A tyrosine sits in a loop of our target, a short-chain dehydrogenase from leotiomyceta, and an 83-residue minibinder gathers several side chains around its ring. Every structure here is computed, and every verdict on binding comes from a prediction rather than a measurement.

Here is the target: MRPMGTLDDEYVEKILSGNTHHLVMLMDILFRKNYIQPKSRIINISSVSGRKIPFAAMYLVGATKATMEALTRTWAELLGAHPNTAGTTVNALLVGATATDALLENAPLELTERAATVLKTGEPILGPMGMGRPEDVADVAGLIASEKARWITGGVVCANGGYFSII

And here is the starting binder, our first reference: MSDAELAEAALRRFLESDDGDDDFLIDVSSLDGELRAVLALPGDEESVRRRVAEDFDLDEDDPSLREDGVVVLPSDAVARARR

Co-folded model of the target and the binder:
Amino acid sequence: MRPMGTLDDEYVEKILSGNTHHLVMLMDILFRKNYIQPKSRIINISSVSGRKIPFAAMYLVGATKATMEALTRTWAELLGAHPNTAGTTVNALLVGATATDALLENAPLELTERAATVLKTGEPILGPMGMGRPEDVADVAGLIASEKARWITGGVVCANGGYFSII
Amino acid sequence: MSDAELAEAALRRFLESDDGDDDFLIDVSSLDGELRAVLALPGDEESVRRRVAEDFDLDEDDPSLREDGVVVLPSDAVARARR
């Protein structure tokens, strides 16, 4: 991650290539090779950084997450109706601040203190200062992958404890 | 955890649930340009392992081909599939 004014071509190419070009090509390969079966579940991991960056160094990564959300809508239309993949749902999880080793090592003190609290108590924080655990994100993904979620597609599902609302 | 680790944890919980037997799941994300996809594929684990190894030019003992039937594709999966 790099703040504005610190970019170089190698960094920009790495982020756009990995998060956007590779994503598009991988989905095409999985479709062509029949890895996507009828009634499959595709869940793309997005981030609140695609809508409101939590800190300046994330702005390019955030843009790639916004692009992925747009692709999610298109793939939901195409794969839901295509005879080879009919009934497949495609959704994005809008993940908020999550108490991970990466966040503890790289984030500003305000976020790392909340992460330490969440890890100590085992309870997520809800609201504008929301902070969750990896397990809280995993539980949302499991819900979206379930049979009962078969009518949810092309959506962006908030997995952020209310840190950021999209409606 | 990285976004890929979160996706893998989600997939593992799905597979351990009553709903996990019949569905394909892909979860794709990276904060640093290292795209990874986590797949839960139908079929017996040995057949899935051989298919993925062939399609993505991997050794059959590659760590990406887990014994629990979960596949974590490497960040160069697209390049491998073109070989």
């Amino acid at each position: 991650m790099r703040p504005m004014g610190t970019l170089d071509d190698e960094y920009v190419e790495k982020i756009l290539s990995g998060n956007t070009h590779h994503l598009v090509m991988l989905m095409d390969i999985l479709f062509r090779k029949n890895y996507i079966q009828p009634k499959s579940r595709i869940i793309n991991i997005s981030s609140v950084s695609g809508r409101k960056i939590p800190f300046a160094a994330m702005y390019l990564v955030g843009a790639t997450k916004a692009t992925m959300e747009a692709l999610t809508r298109t793939w939901a239309e195409l794969l839901g109706a295509h005879p080879n993949t009919a009934g497949t749902t495609v959704n994005a999880l809008l993940v908020g601040a999550t108490a991970t080793d990466a966040l503890l090592e790289n984030a500003p003190l305000e976020l790392t203190e909340r992460a330490a609290t969440v890890l100590k108590t085992g309870e997520p924080i809800l609201g504008p200062m929301g902070m969750g655990r990896p397990e809280d994100v995993a539980d949302v993904a499991g819900l979206i992958a379930s049979e009962k979620a078969r009518w949810i597609t092309g959506g962006v599902v908030c997995a952020n404890g209310g840190y950021f609302s999209i409606i | 955890m990285s976004d890929a680790e979160l996706a893998e944890a989600a997939l593992r919980r799905f597979l351990e649930s009553d709903d996990g037997d019949d569905d394909f799941l892909i979860d794709v994300s990276s904060l640093d340009g290292e795209l990874r996809a986590v797949l839960a594929l139908p079929g017996d684990e040995e057949s899935v392992r051989r298919r993925v190894a062939e399609d993505f030019d991997l050794d059959e003992d590659d760590p990406s081909l887990r014994e629990d039937g979960v596949v974590v594709l490497p960040s160069d999966a697209v390049a491998r599939a073109r070989r």

## Variant 1: V52A+D55E

In simulations, V52A+D55E is predicted to bind far less favorably than the reference. Both original residues, in the binder's second helix, lie against target Tyr35, and Asp55 also hydrogen-bonds to it and forms a salt bridge with target Lys33. A smaller hydrophobe and a longer acid may spoil that fit, but no reliable pose emerges.

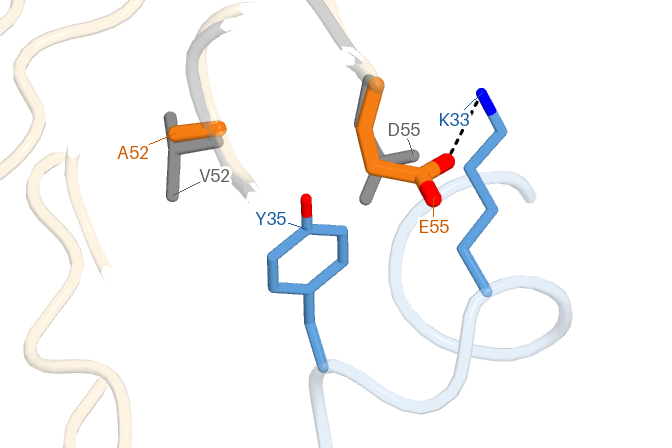
V52A+D55E beside target Lys33 and Tyr35, with old side chains gray, new ones orange and target residues blue. Here and below, any dashes link polar atoms that lie close in one sampled model; the text goes by what most predictions agree on, which may be fewer bonds.

## Variant 2: L25V+L39I

Should L25V+L39I be made, predicted recognition deteriorates sharply. Binder position 25, in the first strand, only grazes the target either way, while position 39, in the second, loosens its hold on target Leu30. Branching nearer the backbone may fit poorly at either site.

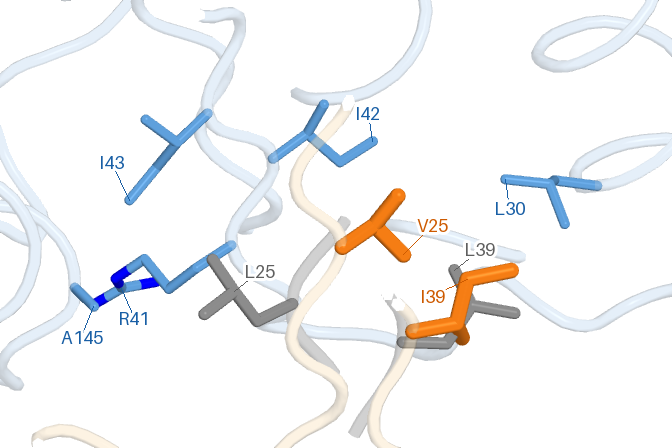
L25V+L39I near target Leu30, Arg41 and Ile43.

## Variant 3: L25D+R51M

When L25D+R51M is applied, modelled binding weakens greatly. Binder Arg51, in the second helix, rests on target Tyr35 and hydrogen-bonds to the backbone of target Lys33 and Asn34. Methionine cannot supply those bonds, and aspartate puts charge on a hydrophobic position. Without a dependable pose, both remain suspects.

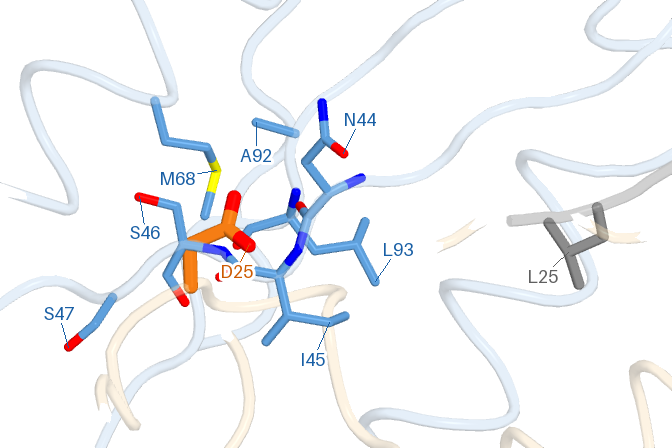
L25D laid onto the reference pose, near target Asn44, Ile45 and Ser46.

## Variant 4: V28E+R51F

The binder receives V28E+R51F, and the predicted outcome is a steep decline. Phenylalanine lacks arginine's hydrogen-bond donors, and glutamate replaces a first-strand valine that brushes target Ile45. The new contacts are too uncertain to read.

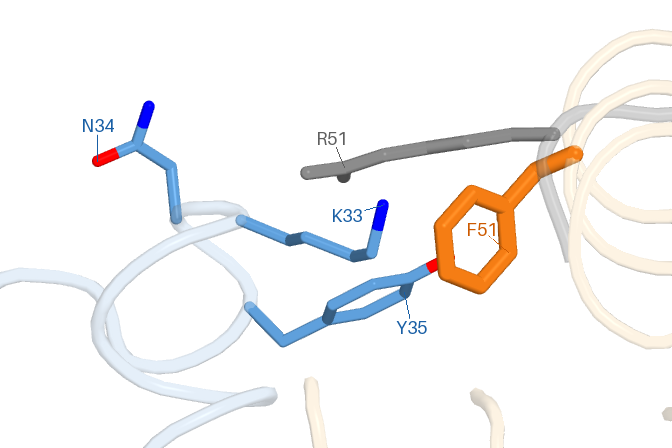
R51F laid onto the reference pose, beside target Lys33, Asn34 and Tyr35.

## Variant 5: A9L

A9L is expected to leave the binder less able to bind. In the first helix, leucine settles against target Pro134 and Ala138, where alanine hardly reaches. Meanwhile binder Val78 and Ala81 leave target Ile29, so the extra bulk may alter how the binder sits.

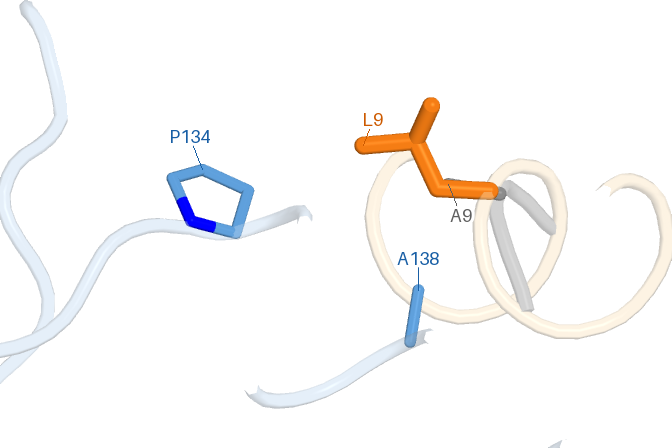
A9L beside target Pro134 and Ala138.

## Variant 6: E34Y+R51P

In the simulated complex, E34Y+R51P is computed to bind much less favorably, with no trustworthy pose. Binder Glu34, in a loop, only skims target Asn19. Proline removes the arginine's hydrogen bonds and may distort the second helix, though its effect is not isolated.

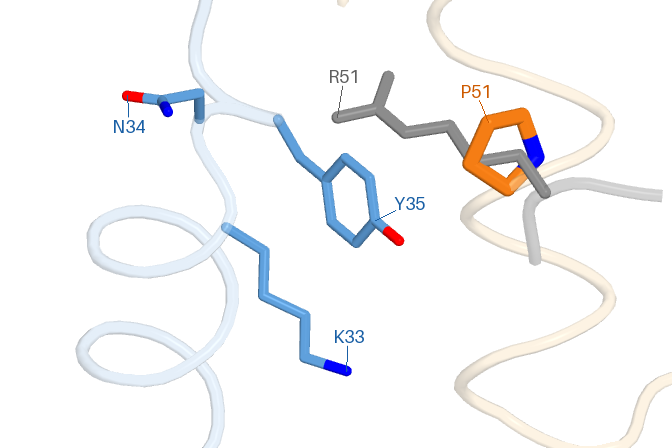
R51P beside target Lys33, Asn34 and Tyr35.

## Variant 7: D23R

With D23R, recognition is predicted to stay about the same. The binder's loop aspartate has no steady partner, whereas arginine hydrogen-bonds to the backbone of target Lys39 and pairs with target Glu147. Repulsion from nearby target Arg41 may cancel those gains.

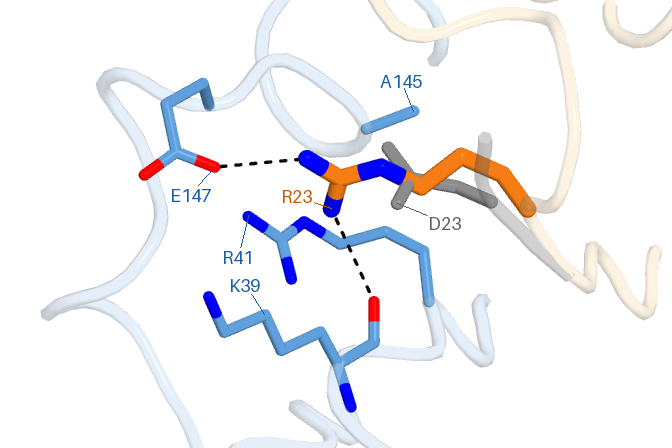
D23R among target Lys39, Arg41 and Glu147.

## Variant 8: S30F+L31E

Applying S30F+L31E is expected to weaken binding severely. These binder loop positions touch the target lightly, and Phe30 loses target Val61 while Glu31 loses target Met58. Added bulk, or charge beside hydrophobic residues, could be responsible.

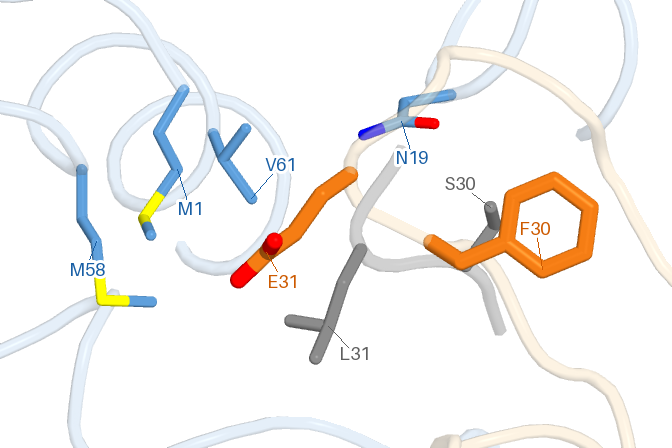
S30F+L31E near target Met1, Asn19, Met58 and Val61.

## Variant 9: V52A

Now V52A comes alone, and computed binding falls steeply. Alanine scarcely reaches target Tyr35, the pose shifts, and binder Arg51 loses its bond to target Asn34. Valine's two extra methyl groups apparently help seat the whole cluster.

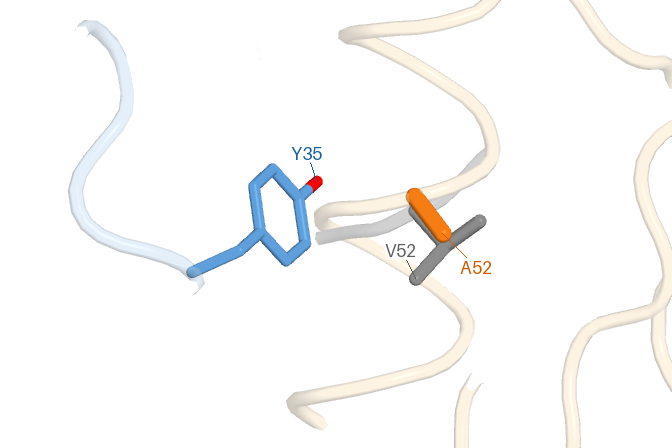
V52A beside target Tyr35.

## Variant 10: D23A+L31E

D23A+L31E is predicted to leave the binder less able to bind. Binder Ala23 just grazes target Arg41, Glu31 loses target Met58 and Val61, and binder Ser29 loses its hydrogen bond to target Lys65. Both variants carrying L31E decline, suggesting that this hydrophobic patch disfavors an acid.

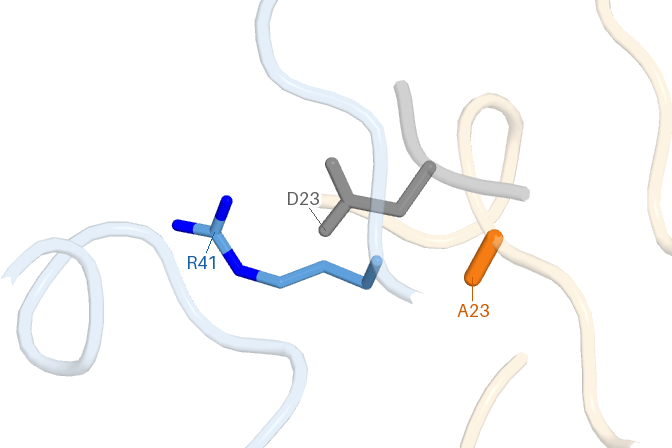
D23A near target Arg41, with the old binder laid onto the new pose.

## Variant 11: D27T

In simulations, D27T is expected to bind about as favorably as the reference. Either first-strand residue only brushes target Ile43 and Ile45. Elsewhere a hydrogen bond to target Asn19 appears and one to target Asn34 disappears, perhaps an even trade.

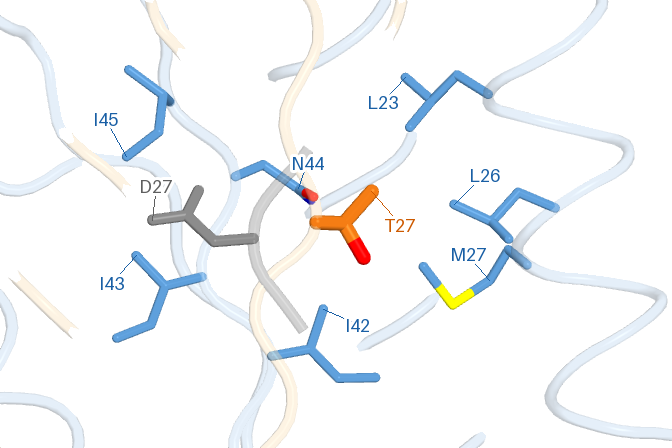
D27T near target Leu23, Ile43, Asn44 and Ile45.

## Variant 12: L35Q+R51Y

Should L35Q+R51Y be made, modelled recognition deteriorates greatly. Binder Leu35, in a loop, nestles against target His22 and Leu23, and polar glutamine trades that Leu23 contact for target Gly18. Binder Tyr51 still meets target Tyr35 but loses the bonds to the neighboring backbone. Either loss could matter.

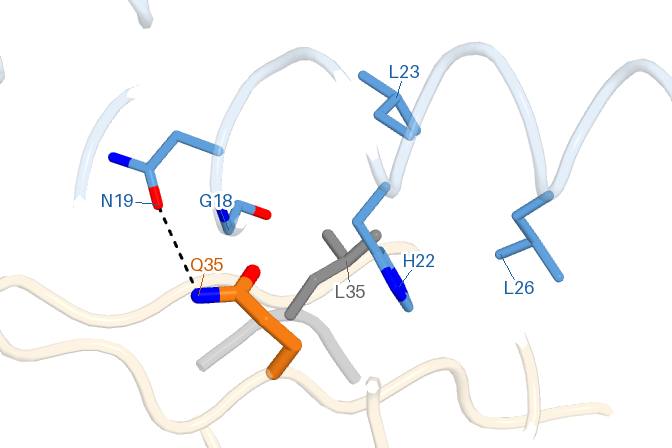
L35Q beside target Gly18, His22 and Leu23.

## Variant 13: R82S

When R82S is applied, predicted binding persists roughly unchanged. Serine, in the binder's third helix, sits closer against target Met25, and binder Ser75 gains a hydrogen bond to target His22. Binder Val78 and Ala81 leave target Ile29 here too, so that loss need not mean a decline. The starting design remains our reference.

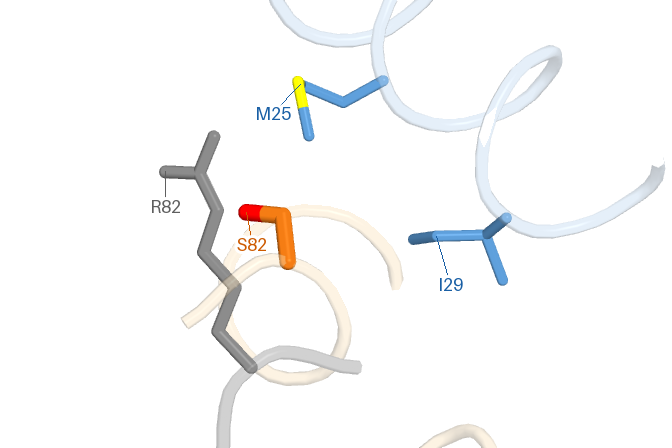
R82S near target Met25 and Ile29, with the old binder laid onto the new pose.

## Variant 14: D23R+D27T

Two earlier edits come together in D23R+D27T, and the predicted outcome is an improvement, making this the reference. Neither helps alone. Binder Arg23 only skims target Lys39 and Arg41, and Thr27 skims target Ile43 and Ile45, so the contacts do not explain the gain.

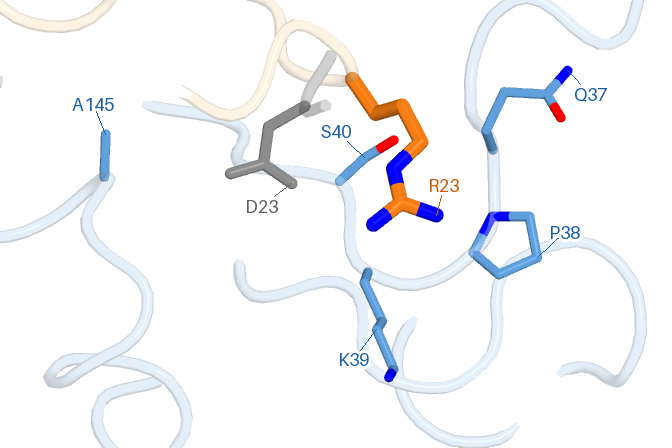
D23R near target Pro38, Lys39 and Ser40.

## Variant 15: F24V

F24V is expected to leave the binder better able to bind, and it carries forward. The first-strand phenylalanine leans on target Ser40, whereas valine lightly meets target Arg41 and Ala145. Binder Arg23 now takes over the Ser40 contact and hydrogen-bonds to the backbone of target Pro38. A smaller residue that favors strands may let this segment settle closer.

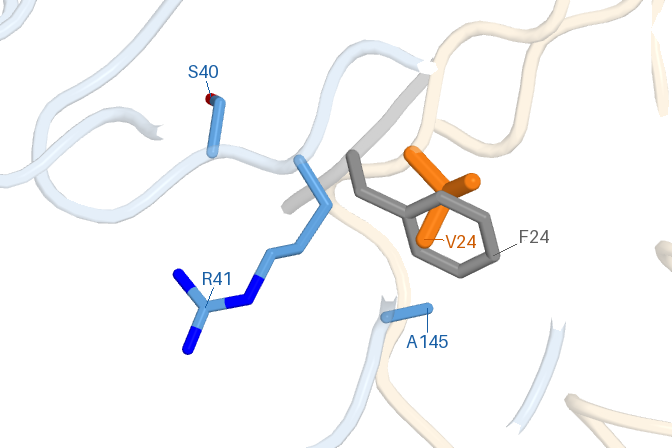
F24V beside target Ser40, Arg41 and Ala145.

## Variant 16: F14Y+L25I

In simulations, F14Y+L25I is predicted to bind more favorably, and it becomes the reference. Binder Tyr14, in the first helix, stays against target Gly142 and Ala145 and adds a hydrogen bond to the latter's backbone. Binder position 25 already pairs backbone to backbone with target Arg41 and Ile43. Isoleucine preserves this, along with packing against target Leu30 and Ile42, but loses target Met27. The new hydroxyl or isoleucine's preference for strands could explain the gain.

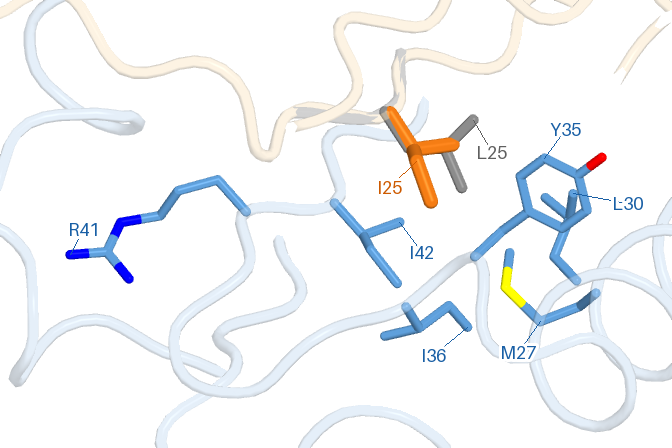
L25I among target Met27, Leu30, Arg41 and Ile42.

## Variant 17: R23A+G33E

With R23A+G33E, predicted recognition deteriorates sharply. Binder Ala23 keeps its backbone bond to target Arg41 but loses target Pro38 and Ser40. In another binder loop, Gly33 skims the target helix around Gly18, while glutamate finds no steady partner. Binder Tyr14 also loses its hydrogen bond. The cost may lie in losing arginine's reach, glycine's flexibility, or both.

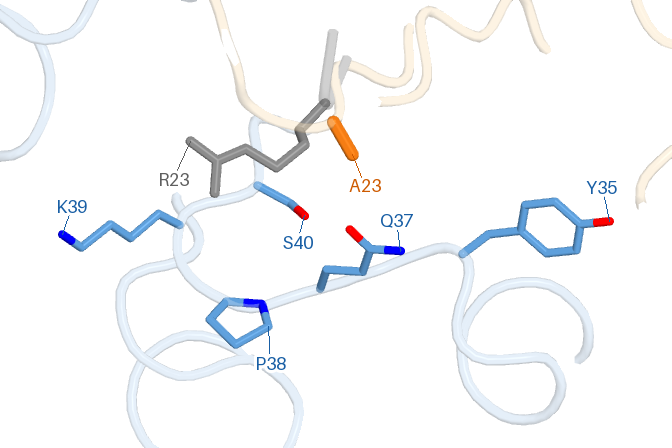
R23A near target Pro38, Lys39 and Ser40.

## What this target wants

The best design carries F14Y+D23R+F24V+L25I+D27T. It has a confidently modelled interface and is predicted to bind far better than the start.

Its sequence is: MSDAELAEAALRRYLESDDGDDRVIITVSSLDGELRAVLALPGDEESVRRRVAEDFDLDEDDPSLREDGVVVLPSDAVARARR

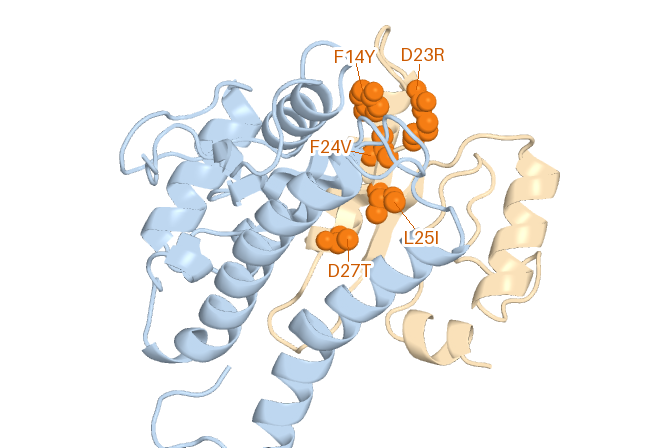
The final complex, with target pale blue, binder pale orange and side chains that differ from the start as orange spheres.

The predictions favor keeping target Tyr35 enclosed by binder Leu41, Arg51, Val52, Asp55 and Phe56. The clearest evidence is for valine's bulk at 52. Every variant replacing Arg51 also fares badly, though always alongside another edit.

They also favor a binder strand paired with target Arg41 through Ile45, with arginine at 23 leading into beta-branched side chains at 24, 25 and 27. On the flanks, the best design sets Tyr14 against target Ala145, Arg13 against target Asp139, and hydrophobic Leu35 and Val78 against the helix carrying target His22.

The predictions discourage alanine at binder position 52 and leucine at 9, and less certainly an acid at 31 or 33. They also favor retesting neutral edits together, as D23R+D27T shows.